Biochemist: A glutamate sits midway along an exposed strand of the bacterial transcription elongation factor GreB, surrounded by other acidic residues. That patch is our target, and the binder is a nanobody.

Target sequence: MGVYSLNLPSTDDWSDEDEEEQSGPPAIKGQGNYMTIVCAERIKAEIKDLLYVKRPEMVKTVTWAASNGDRSENADYHYGKKRLRQIDGRIRYLTKRMDSAVIIDPVAQQAVAGDKVLFGCTVTIENEEGEQKVVSIVGVDEIDTNCGRISWVSPVGQALLGAYEGDEIVVRTPGGDEEYEITQVAYLPLD

Starting nanobody: QVQLVESGGSLVQPGGSLRLSCAASGRPLSTYSMGWFRQAPGKEREFVAAIRRISGRTNYADSAKGRFTLSRDNTKNTVYLQMNSLKPDDTAVYYCAAAELLPRRHLTENYDYWGQGTQVTVSS

This is the structural model for those sequences.
Amino acid sequence: MGVYSLNLPSTDDWSDEDEEEQSGPPAIKGQGNYMTIVCAERIKAEIKDLLYVKRPEMVKTVTWAASNGDRSENADYHYGKKRLRQIDGRIRYLTKRMDSAVIIDPVAQQAVAGDKVLFGCTVTIENEEGEQKVVSIVGVDEIDTNCGRISWVSPVGQALLGAYEGDEIVVRTPGGDEEYEITQVAYLPLD
Amino acid sequence: QVQLVESGGSLVQPGGSLRLSCAASGRPLSTYSMGWFRQAPGKEREFVAAIRRISGRTNYADSAKGRFTLSRDNTKNTVYLQMNSLKPDDTAVYYCAAAELLPRRHLTENYDYWGQGTQVTVSS
């Protein structure tokens, strides 16, 4: 009740000032909670939906079920209470993620980075067999391997951060070394 | 450790052609990005051409574009520099160089292994 109704960070708490001053990790070894501006907006929207839509609907359901007799044997009551706990847990988790977030606009990174790979970059890499991959370097809350969105702390992300378009790089993984040439660096909106 | 030996340098007339070779030994050439540099008397060593190990792409200095062609033959463990339409300004000692991971910039410090050089002289 109190945490997610009183402590939800507003959009103002991580304002334009934070976005303007943050260019992403300069050379960080997996520390910090970096996320793109699109990810941050999605998380805020989810918190609002949970807080102002999903939770009130479930409170109504539980209240109705509680009025219908013996609560200990009412399946609707027990399901509703379980669902409320899940909603409250999700709100708490997402709020903590937003409290620690360093929010980066990938498009704004272009002005700072040029053809250098920073957080939020979309990078095309090519192996010696001519196979190309397109990856985007993002935070852990927005990983999506189907869309090529990899964590900045992953072996590939770490090998790419700080490199330039045209560089040959090596990715050192537990499974062995993978070698690539960076053929394109772009800063794109990541939706 | 790789050893590089250049050959094919000679005296030619302006407008002529030469093919330089760089034979590698000790390690497969395929493990390196390869470059050609040149040094004229009294000048610093300058980039001429490179072939990148991973992509196979070639890059040329402005002075070489359209006239020089770099190629690689992994079966002979050799890279070649075909030089056409030679000019007196091309007179230099030509060096072969190798790097395991080559940054995009073609600076001499980015190459780990060097040959002894071969003299190319273009005179009328």

Structural biologist: That glutamate is Glu168. All structures and binding changes here come from computation, not measurement. Numbering runs sequentially along each chain, without an antibody scheme.

In the starting model, the binder's Ser33 in CDR1 and Leu102 in CDR3 hydrogen-bond to Glu168. From CDR2, Arg52, Arg53 and Arg57 form salt bridges with neighbouring target glutamates. This design is the current lead, and each candidate is built on the lead of the moment and compared with it.

Biochemist: Could isoleucine 54 to arginine, leucine 101 to arginine, leucine 102 to phenylalanine and arginine 104 to serine together weaken the interaction?

Structural biologist: Yes, the prediction is far weaker binding. Ile54 and Leu101 normally rest against the target's strands, Leu102 bonds to Glu168, and Arg104 pairs with target Asp115. The candidate has no reliable docked position, and no single swap can be blamed.

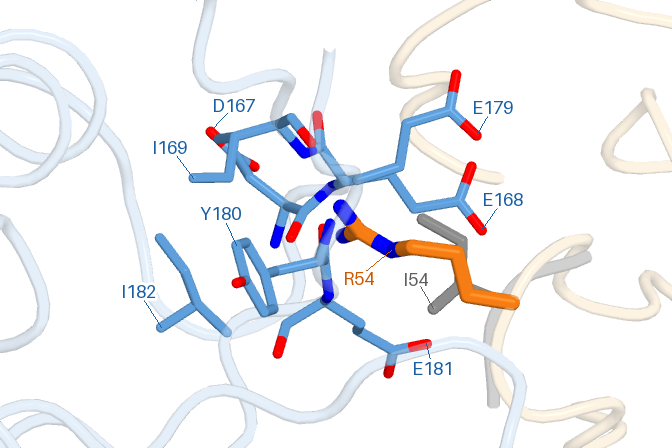
Isoleucine 54 to arginine, overlaid on the earlier pose near target Glu168, Glu179 and Glu181, with the old side chain gray, the new one orange and target residues blue. Throughout, dashed lines are the polar contacts of just the one model drawn; the text goes by what most predictions agree on, which may be fewer bonds.

Biochemist: Had leucine 102 to lysine been chosen alone, would the binder hold on more firmly?

Structural biologist: No, it is expected to hold much less firmly. Leu102 bonds to target Glu168 through its backbone, which lysine also has, yet the model finds no convincing arrangement. An acidic surface apparently does not welcome positive charge everywhere.

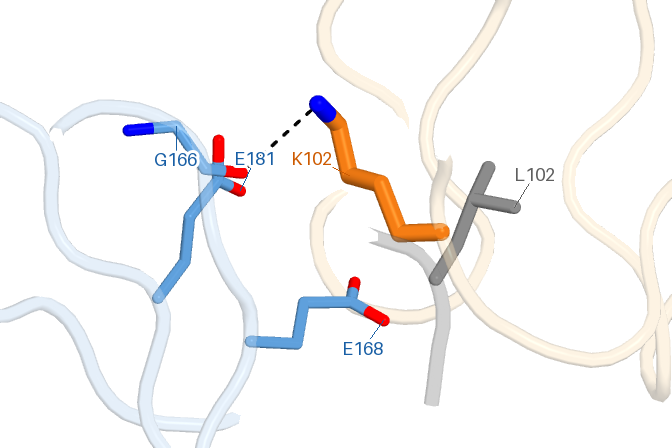
Leucine 102 to lysine, with target Gly166, Glu168 and Glu181.

Biochemist: Tighter or looser after proline 103 to arginine?

Structural biologist: Tighter, by prediction, and this becomes the current lead. The CDR3 proline only grazes target Gly166 and Asp167. Arginine lies against Asp167, forms a salt bridge with it and hydrogen-bonds to the Glu168 backbone. Those gains seem to outweigh the binder's Arg104 losing contact with Asp115, Glu165 and Gly166.

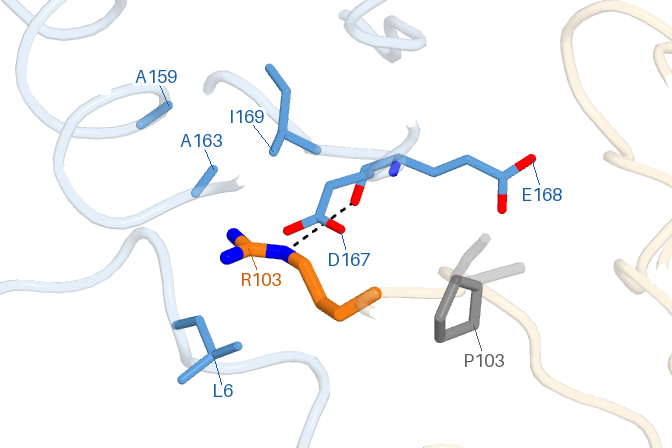
Proline 103 to arginine, with target Ala159, Asp167 and Glu168.

Biochemist: Arginine 104 to threonine: keep or toss?

Structural biologist: Toss; modelled binding worsens. Threonine preserves the backbone bond to target Asp167 but rests on Gly166 instead of Tyr164. The binder's Arg105 takes over at Tyr164, while Arg103 stops packing against Asp167. Losing a positive charge near this acidic patch may also matter.

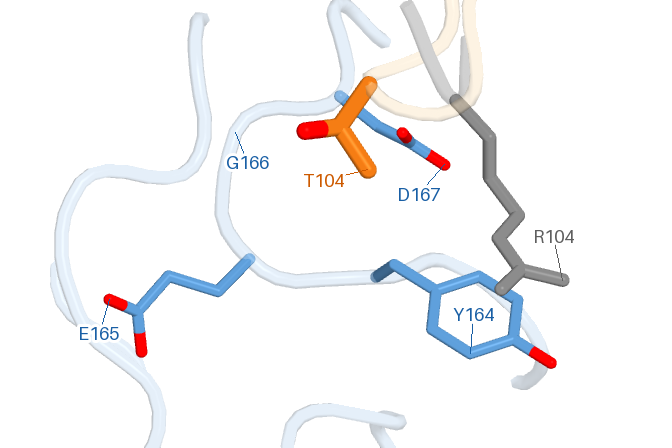
Arginine 104 to threonine, with target Tyr164, Gly166 and Asp167.

Biochemist: Is the binder improved by leucine 102 to alanine?

Structural biologist: It appears not; predicted binding falls sharply and the pose becomes uncertain. Alanine could in principle make the same backbone bonds to target Glu168. I infer that leucine's hydrophobic bulk helps hold CDR3 in the shape those bonds need.

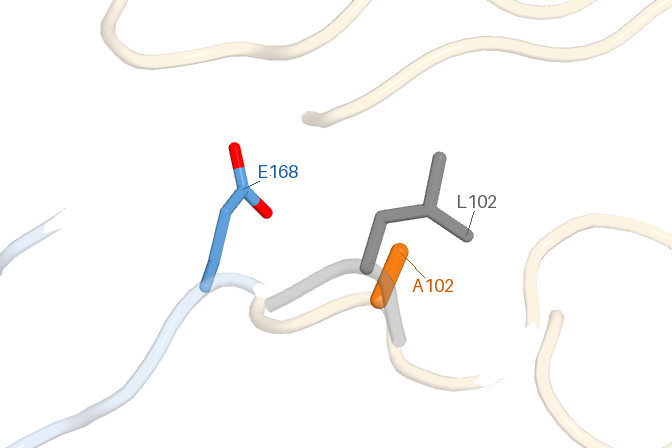
Leucine 102 to alanine, beside target Glu168.

Biochemist: Could arginine 52 to isoleucine weaken the interaction?

Structural biologist: Unlikely; it is predicted to strengthen it, giving us a new lead. In the preceding model, this CDR2 arginine touches target Gly166 and bonds to its backbone, but no longer has its original salt bridge to Glu181. Isoleucine nestles against Glu168 and Glu181, although the binder's Arg53 loses a salt bridge to Glu128. Glutamates have nonpolar stems, which may suit a compact hydrocarbon neighbour.

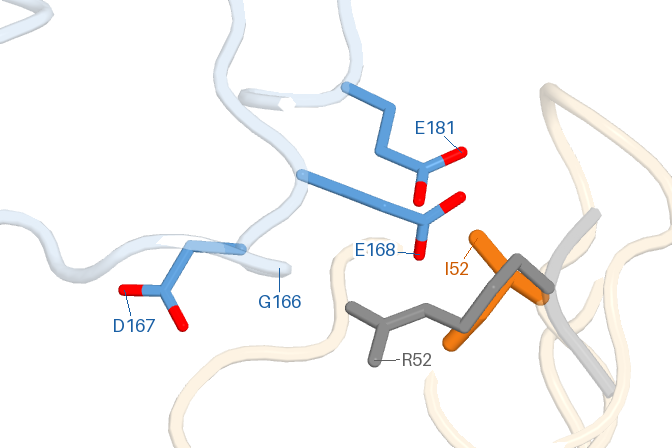
Arginine 52 to isoleucine, with target Gly166, Glu168 and Glu181.

Biochemist: With arginine 103 to aspartate, would the grip be firmer?

Structural biologist: No, the computed grip is far weaker, with no trustworthy pose. Arg103 lies against target Asp167, so the swap would put one carboxylate beside another. Repulsion is the likely explanation.

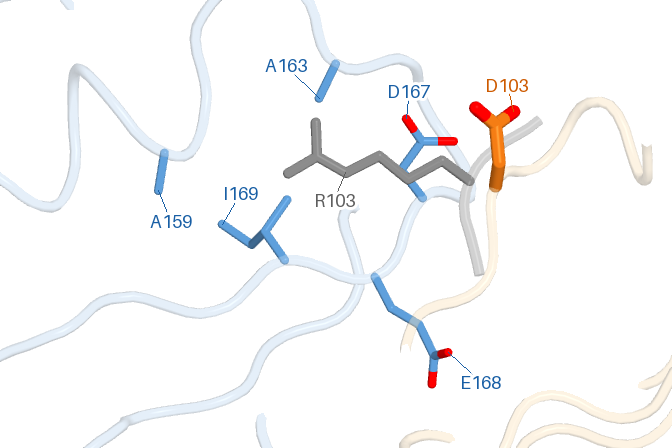
Arginine 103 to aspartate, with target Asp167, Glu168 and Ile169.

Biochemist: Tighter or looser after isoleucine 52 to glycine?

Structural biologist: Neither, really; predicted binding is about the same, and the lead keeps Ile52. Glycine hardly reaches target Glu168 or Glu181. The binder's Ile54 picks up contact with Glu181 while losing a backbone bond to Glu168. So the earlier gain may owe more to removing arginine than to isoleucine's packing.

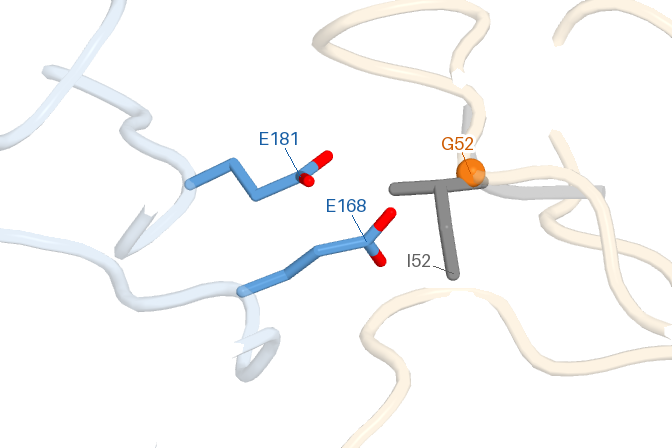
Isoleucine 52 to glycine, with target Glu168 and Glu181.

Biochemist: Leucine 29 to isoleucine, arginine 53 to lysine, isoleucine 54 to tyrosine and leucine 101 to isoleucine, all together: keep or toss?

Structural biologist: Keep; modelled binding improves, and the current lead now carries all four. Arg53 offers target Glu168 a backbone bond and pairs with Glu179, whereas Lys53 forms salt bridges with both. Tyr54 covers less of the target than isoleucine, but lies on Glu128 and Glu179 and hydrogen-bonds to the latter. Ile101 stays on Glu168 and Val170, trading Ile169 for Glu179. Position 29, in CDR1, makes no lasting contact either way. This candidate alone cannot apportion the credit.

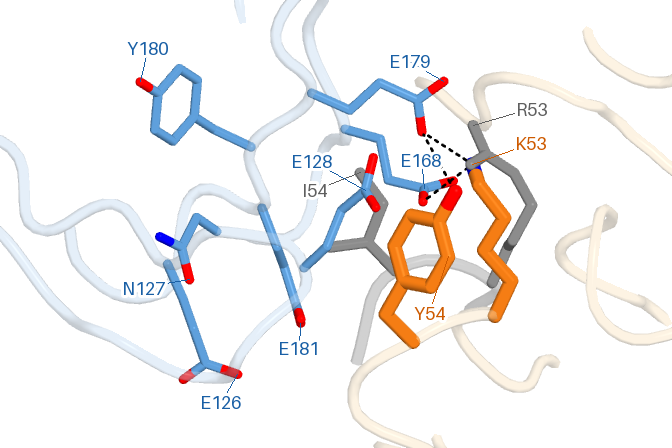
Isoleucine 54 to tyrosine and arginine 53 to lysine, with target Glu128, Glu168 and Glu179.

Biochemist: Is the binder improved by combining serine 33 to aspartate, isoleucine 52 to alanine, arginine 57 to asparagine and isoleucine 101 to leucine?

Structural biologist: It appears not; binding is predicted to be much worse, and no dependable complex emerges. Aspartate puts negative charge where Ser33 bonds to target Glu168, and asparagine cannot replace Arg57's salt bridges to Glu126 and Glu181. Both are plausible causes, but the packing residues at 52 and 101 change too.

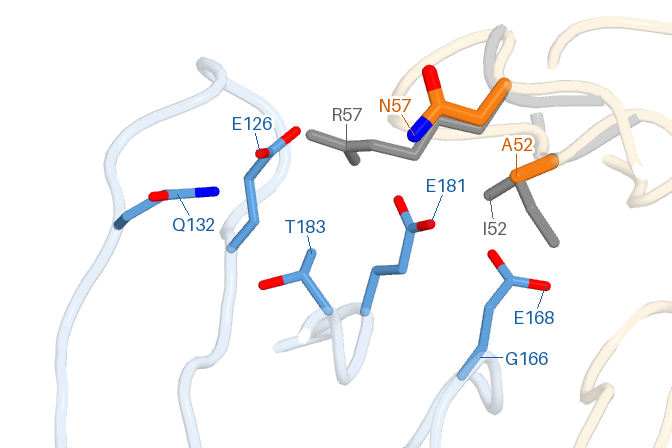
Arginine 57 to asparagine and isoleucine 52 to alanine, overlaid on the earlier pose near target Glu126, Glu168 and Glu181.

Biochemist: Could arginine 57 to serine by itself weaken the interaction?

Structural biologist: Yes, the model says it likely does. Arginine spans target Glu126 and Glu181 with salt bridges, while serine manages only a hydrogen bond to Glu181. The binder's Tyr54 also loses its bond to Glu179. Reach and charge both seem useful here.

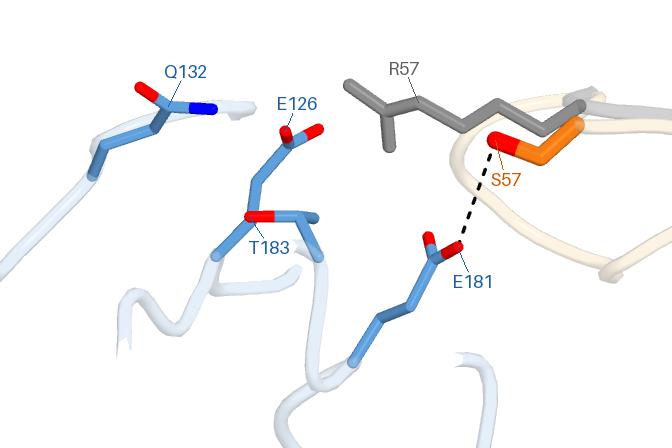
Arginine 57 to serine, with target Glu126, Gln132 and Glu181.

Biochemist: Had the swap been lysine 53 to histidine, would the binder hold more firmly?

Structural biologist: No, far less firmly in the prediction. Histidine still reaches target Glu168 and Glu179, but with hydrogen bonds in place of salt bridges. The binder's Tyr54 trades its bond to Glu179 for bonds to the Glu126 and Glu181 backbones. A mostly neutral ring is probably a poor substitute for a full charge between carboxylates.

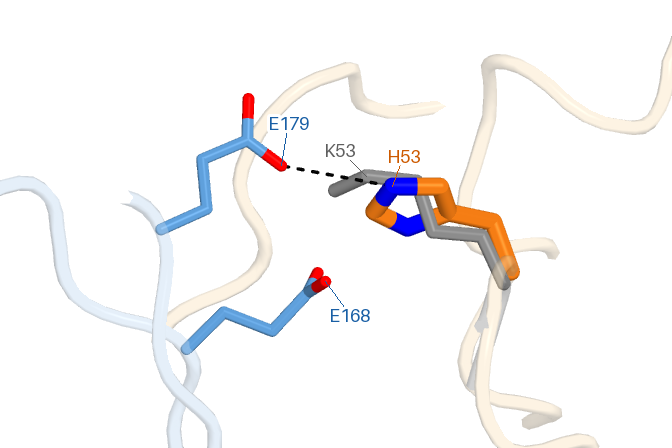
Lysine 53 to histidine, with target Glu168 and Glu179.

Biochemist: Tighter or looser after isoleucine 52 to asparagine?

Structural biologist: Looser, as computed. Asparagine stays against target Glu181 and adds hydrogen bonds to Glu168 and the Gly166 backbone, but the binder's Lys53 loses its salt bridge to Glu168. Polar groups at 52 may disturb better interactions nearby, which would fit isoleucine and glycine faring well where arginine and asparagine do less well.

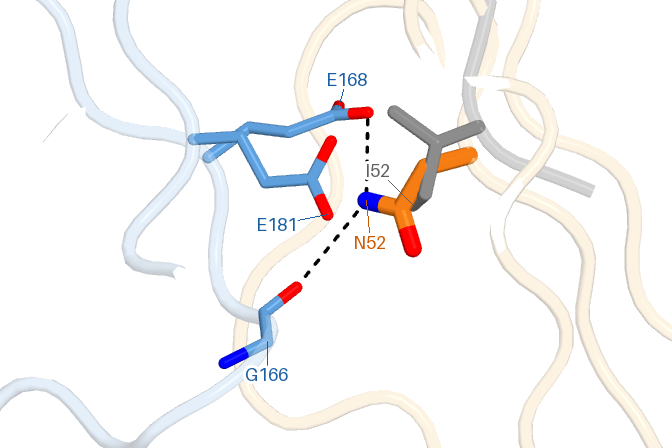
Isoleucine 52 to asparagine, with target Gly166, Glu168 and Glu181.

Biochemist: Lysine 53 to arginine: keep or toss?

Structural biologist: Toss; expected binding worsens. Both residues form salt bridges with target Glu168 and Glu179, so the contacts do not explain the difference. Since this reverses just one of the four swaps adopted together, it does suggest that lysine contributes to their gain.

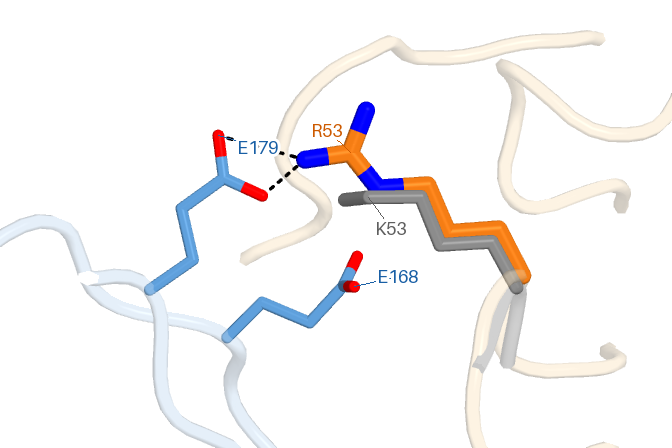
Lysine 53 to arginine, with target Glu168 and Glu179.

Biochemist: Is the binder improved by arginine 104 to tryptophan?

Structural biologist: It appears not; predicted binding drops. Tryptophan keeps both the contact with target Tyr164 and the backbone bond to Asp167, though the binder's Arg57 no longer packs against Glu181. Like threonine, it removes a positive charge, so general attraction to the acidic surface may be what is missing.

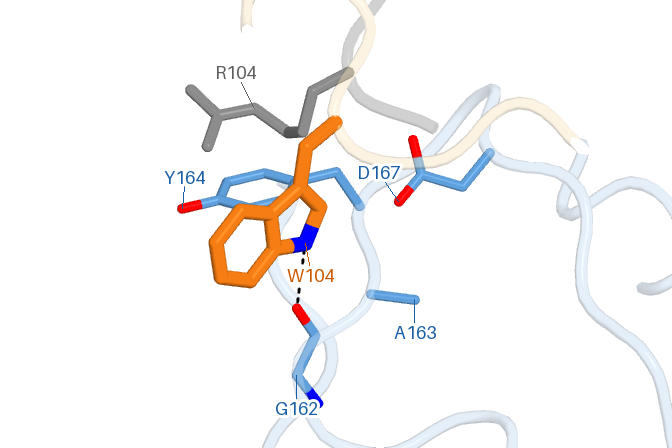
Arginine 104 to tryptophan, with target Ala163, Tyr164 and Asp167.

Biochemist: Could leucine 102 to glutamine weaken the interaction?

Structural biologist: Yes, severely, according to the model, which cannot place the binder with any certainty. Glutamine is near leucine in size but polar. Taken with lysine and alanine, this suggests that the backbone bonds to target Glu168 depend on a side chain that is both sizeable and hydrophobic.

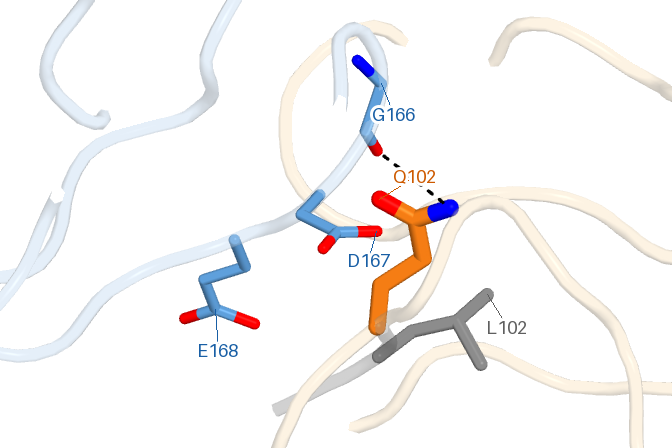
Leucine 102 to glutamine, with target Gly166, Asp167 and Glu168.

Biochemist: With isoleucine 52 to methionine, tyrosine 54 to arginine, arginine 57 to methionine and arginine 104 to lysine, would it hold more firmly?

Structural biologist: No, the predicted hold is much weaker. Met52 touches target Gly166 instead of Glu168 and Glu181, and Met57 gives up the salt bridges to Glu126 and Glu181. Arg54 gains one to Glu179, but Lys53 loses its own to Glu168. Lys104 keeps arginine's contacts. The lost charge pairs may explain the drop, though the swaps cannot be separated.

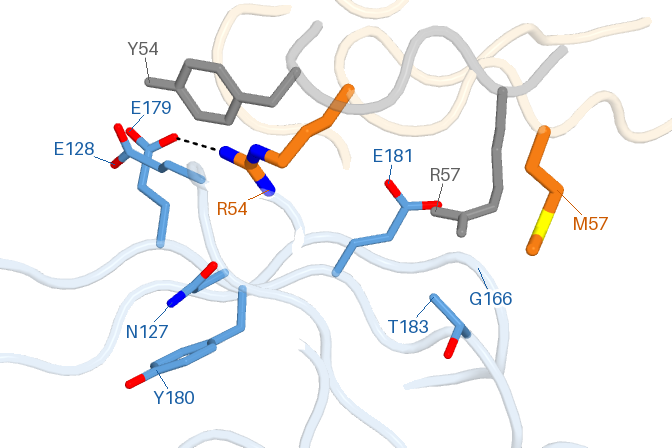
Tyrosine 54 to arginine and arginine 57 to methionine, with target Glu128, Glu179 and Glu181.

Biochemist: Which design comes out best overall?

Structural biologist: The current lead, carrying Ile29, Ile52, Lys53, Tyr54, Ile101 and Arg103. It is predicted to bind far better than the start, and its interface is modelled with confidence.

Final nanobody: QVQLVESGGSLVQPGGSLRLSCAASGRPISTYSMGWFRQAPGKEREFVAAIIKYSGRTNYADSAKGRFTLSRDNTKNTVYLQMNSLKPDDTAVYYCAAAEILRRRHLTENYDYWGQGTQVTVSS

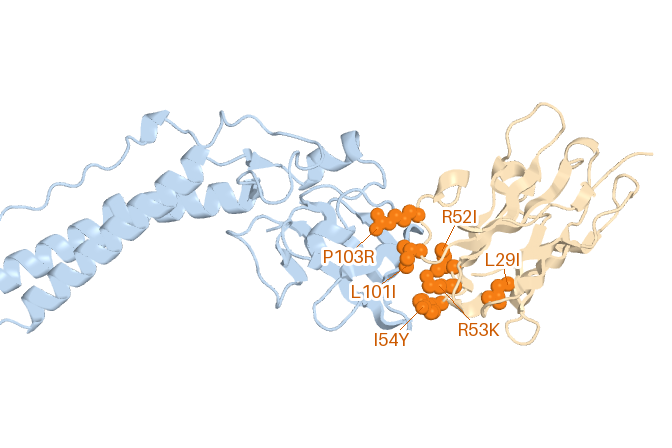
The whole final complex, with the target pale blue, the binder pale orange and side chains that differ from the start as orange spheres.

Biochemist: So what does this target want from a binder?

Structural biologist: The predictions favor precisely placed positive charge: lysine at binder position 53 between target Glu168 and Glu179, arginine at 57 across Glu126 and Glu181, and arginines at 103 and 104 beside Asp167 and Tyr164. They also favor leucine at 102, whose backbone holds Glu168, and isoleucine at 52, where glycine does about as well. The binder's Ser33, Tyr54, Ser55 and Ile101 complete the interface with hydrogen bonds and packing, though none is tested alone.

They argue against small or polar replacements at 102, polar groups at 52, an acid at 103, histidine or arginine at 53, and giving up the charge at 57 or 104.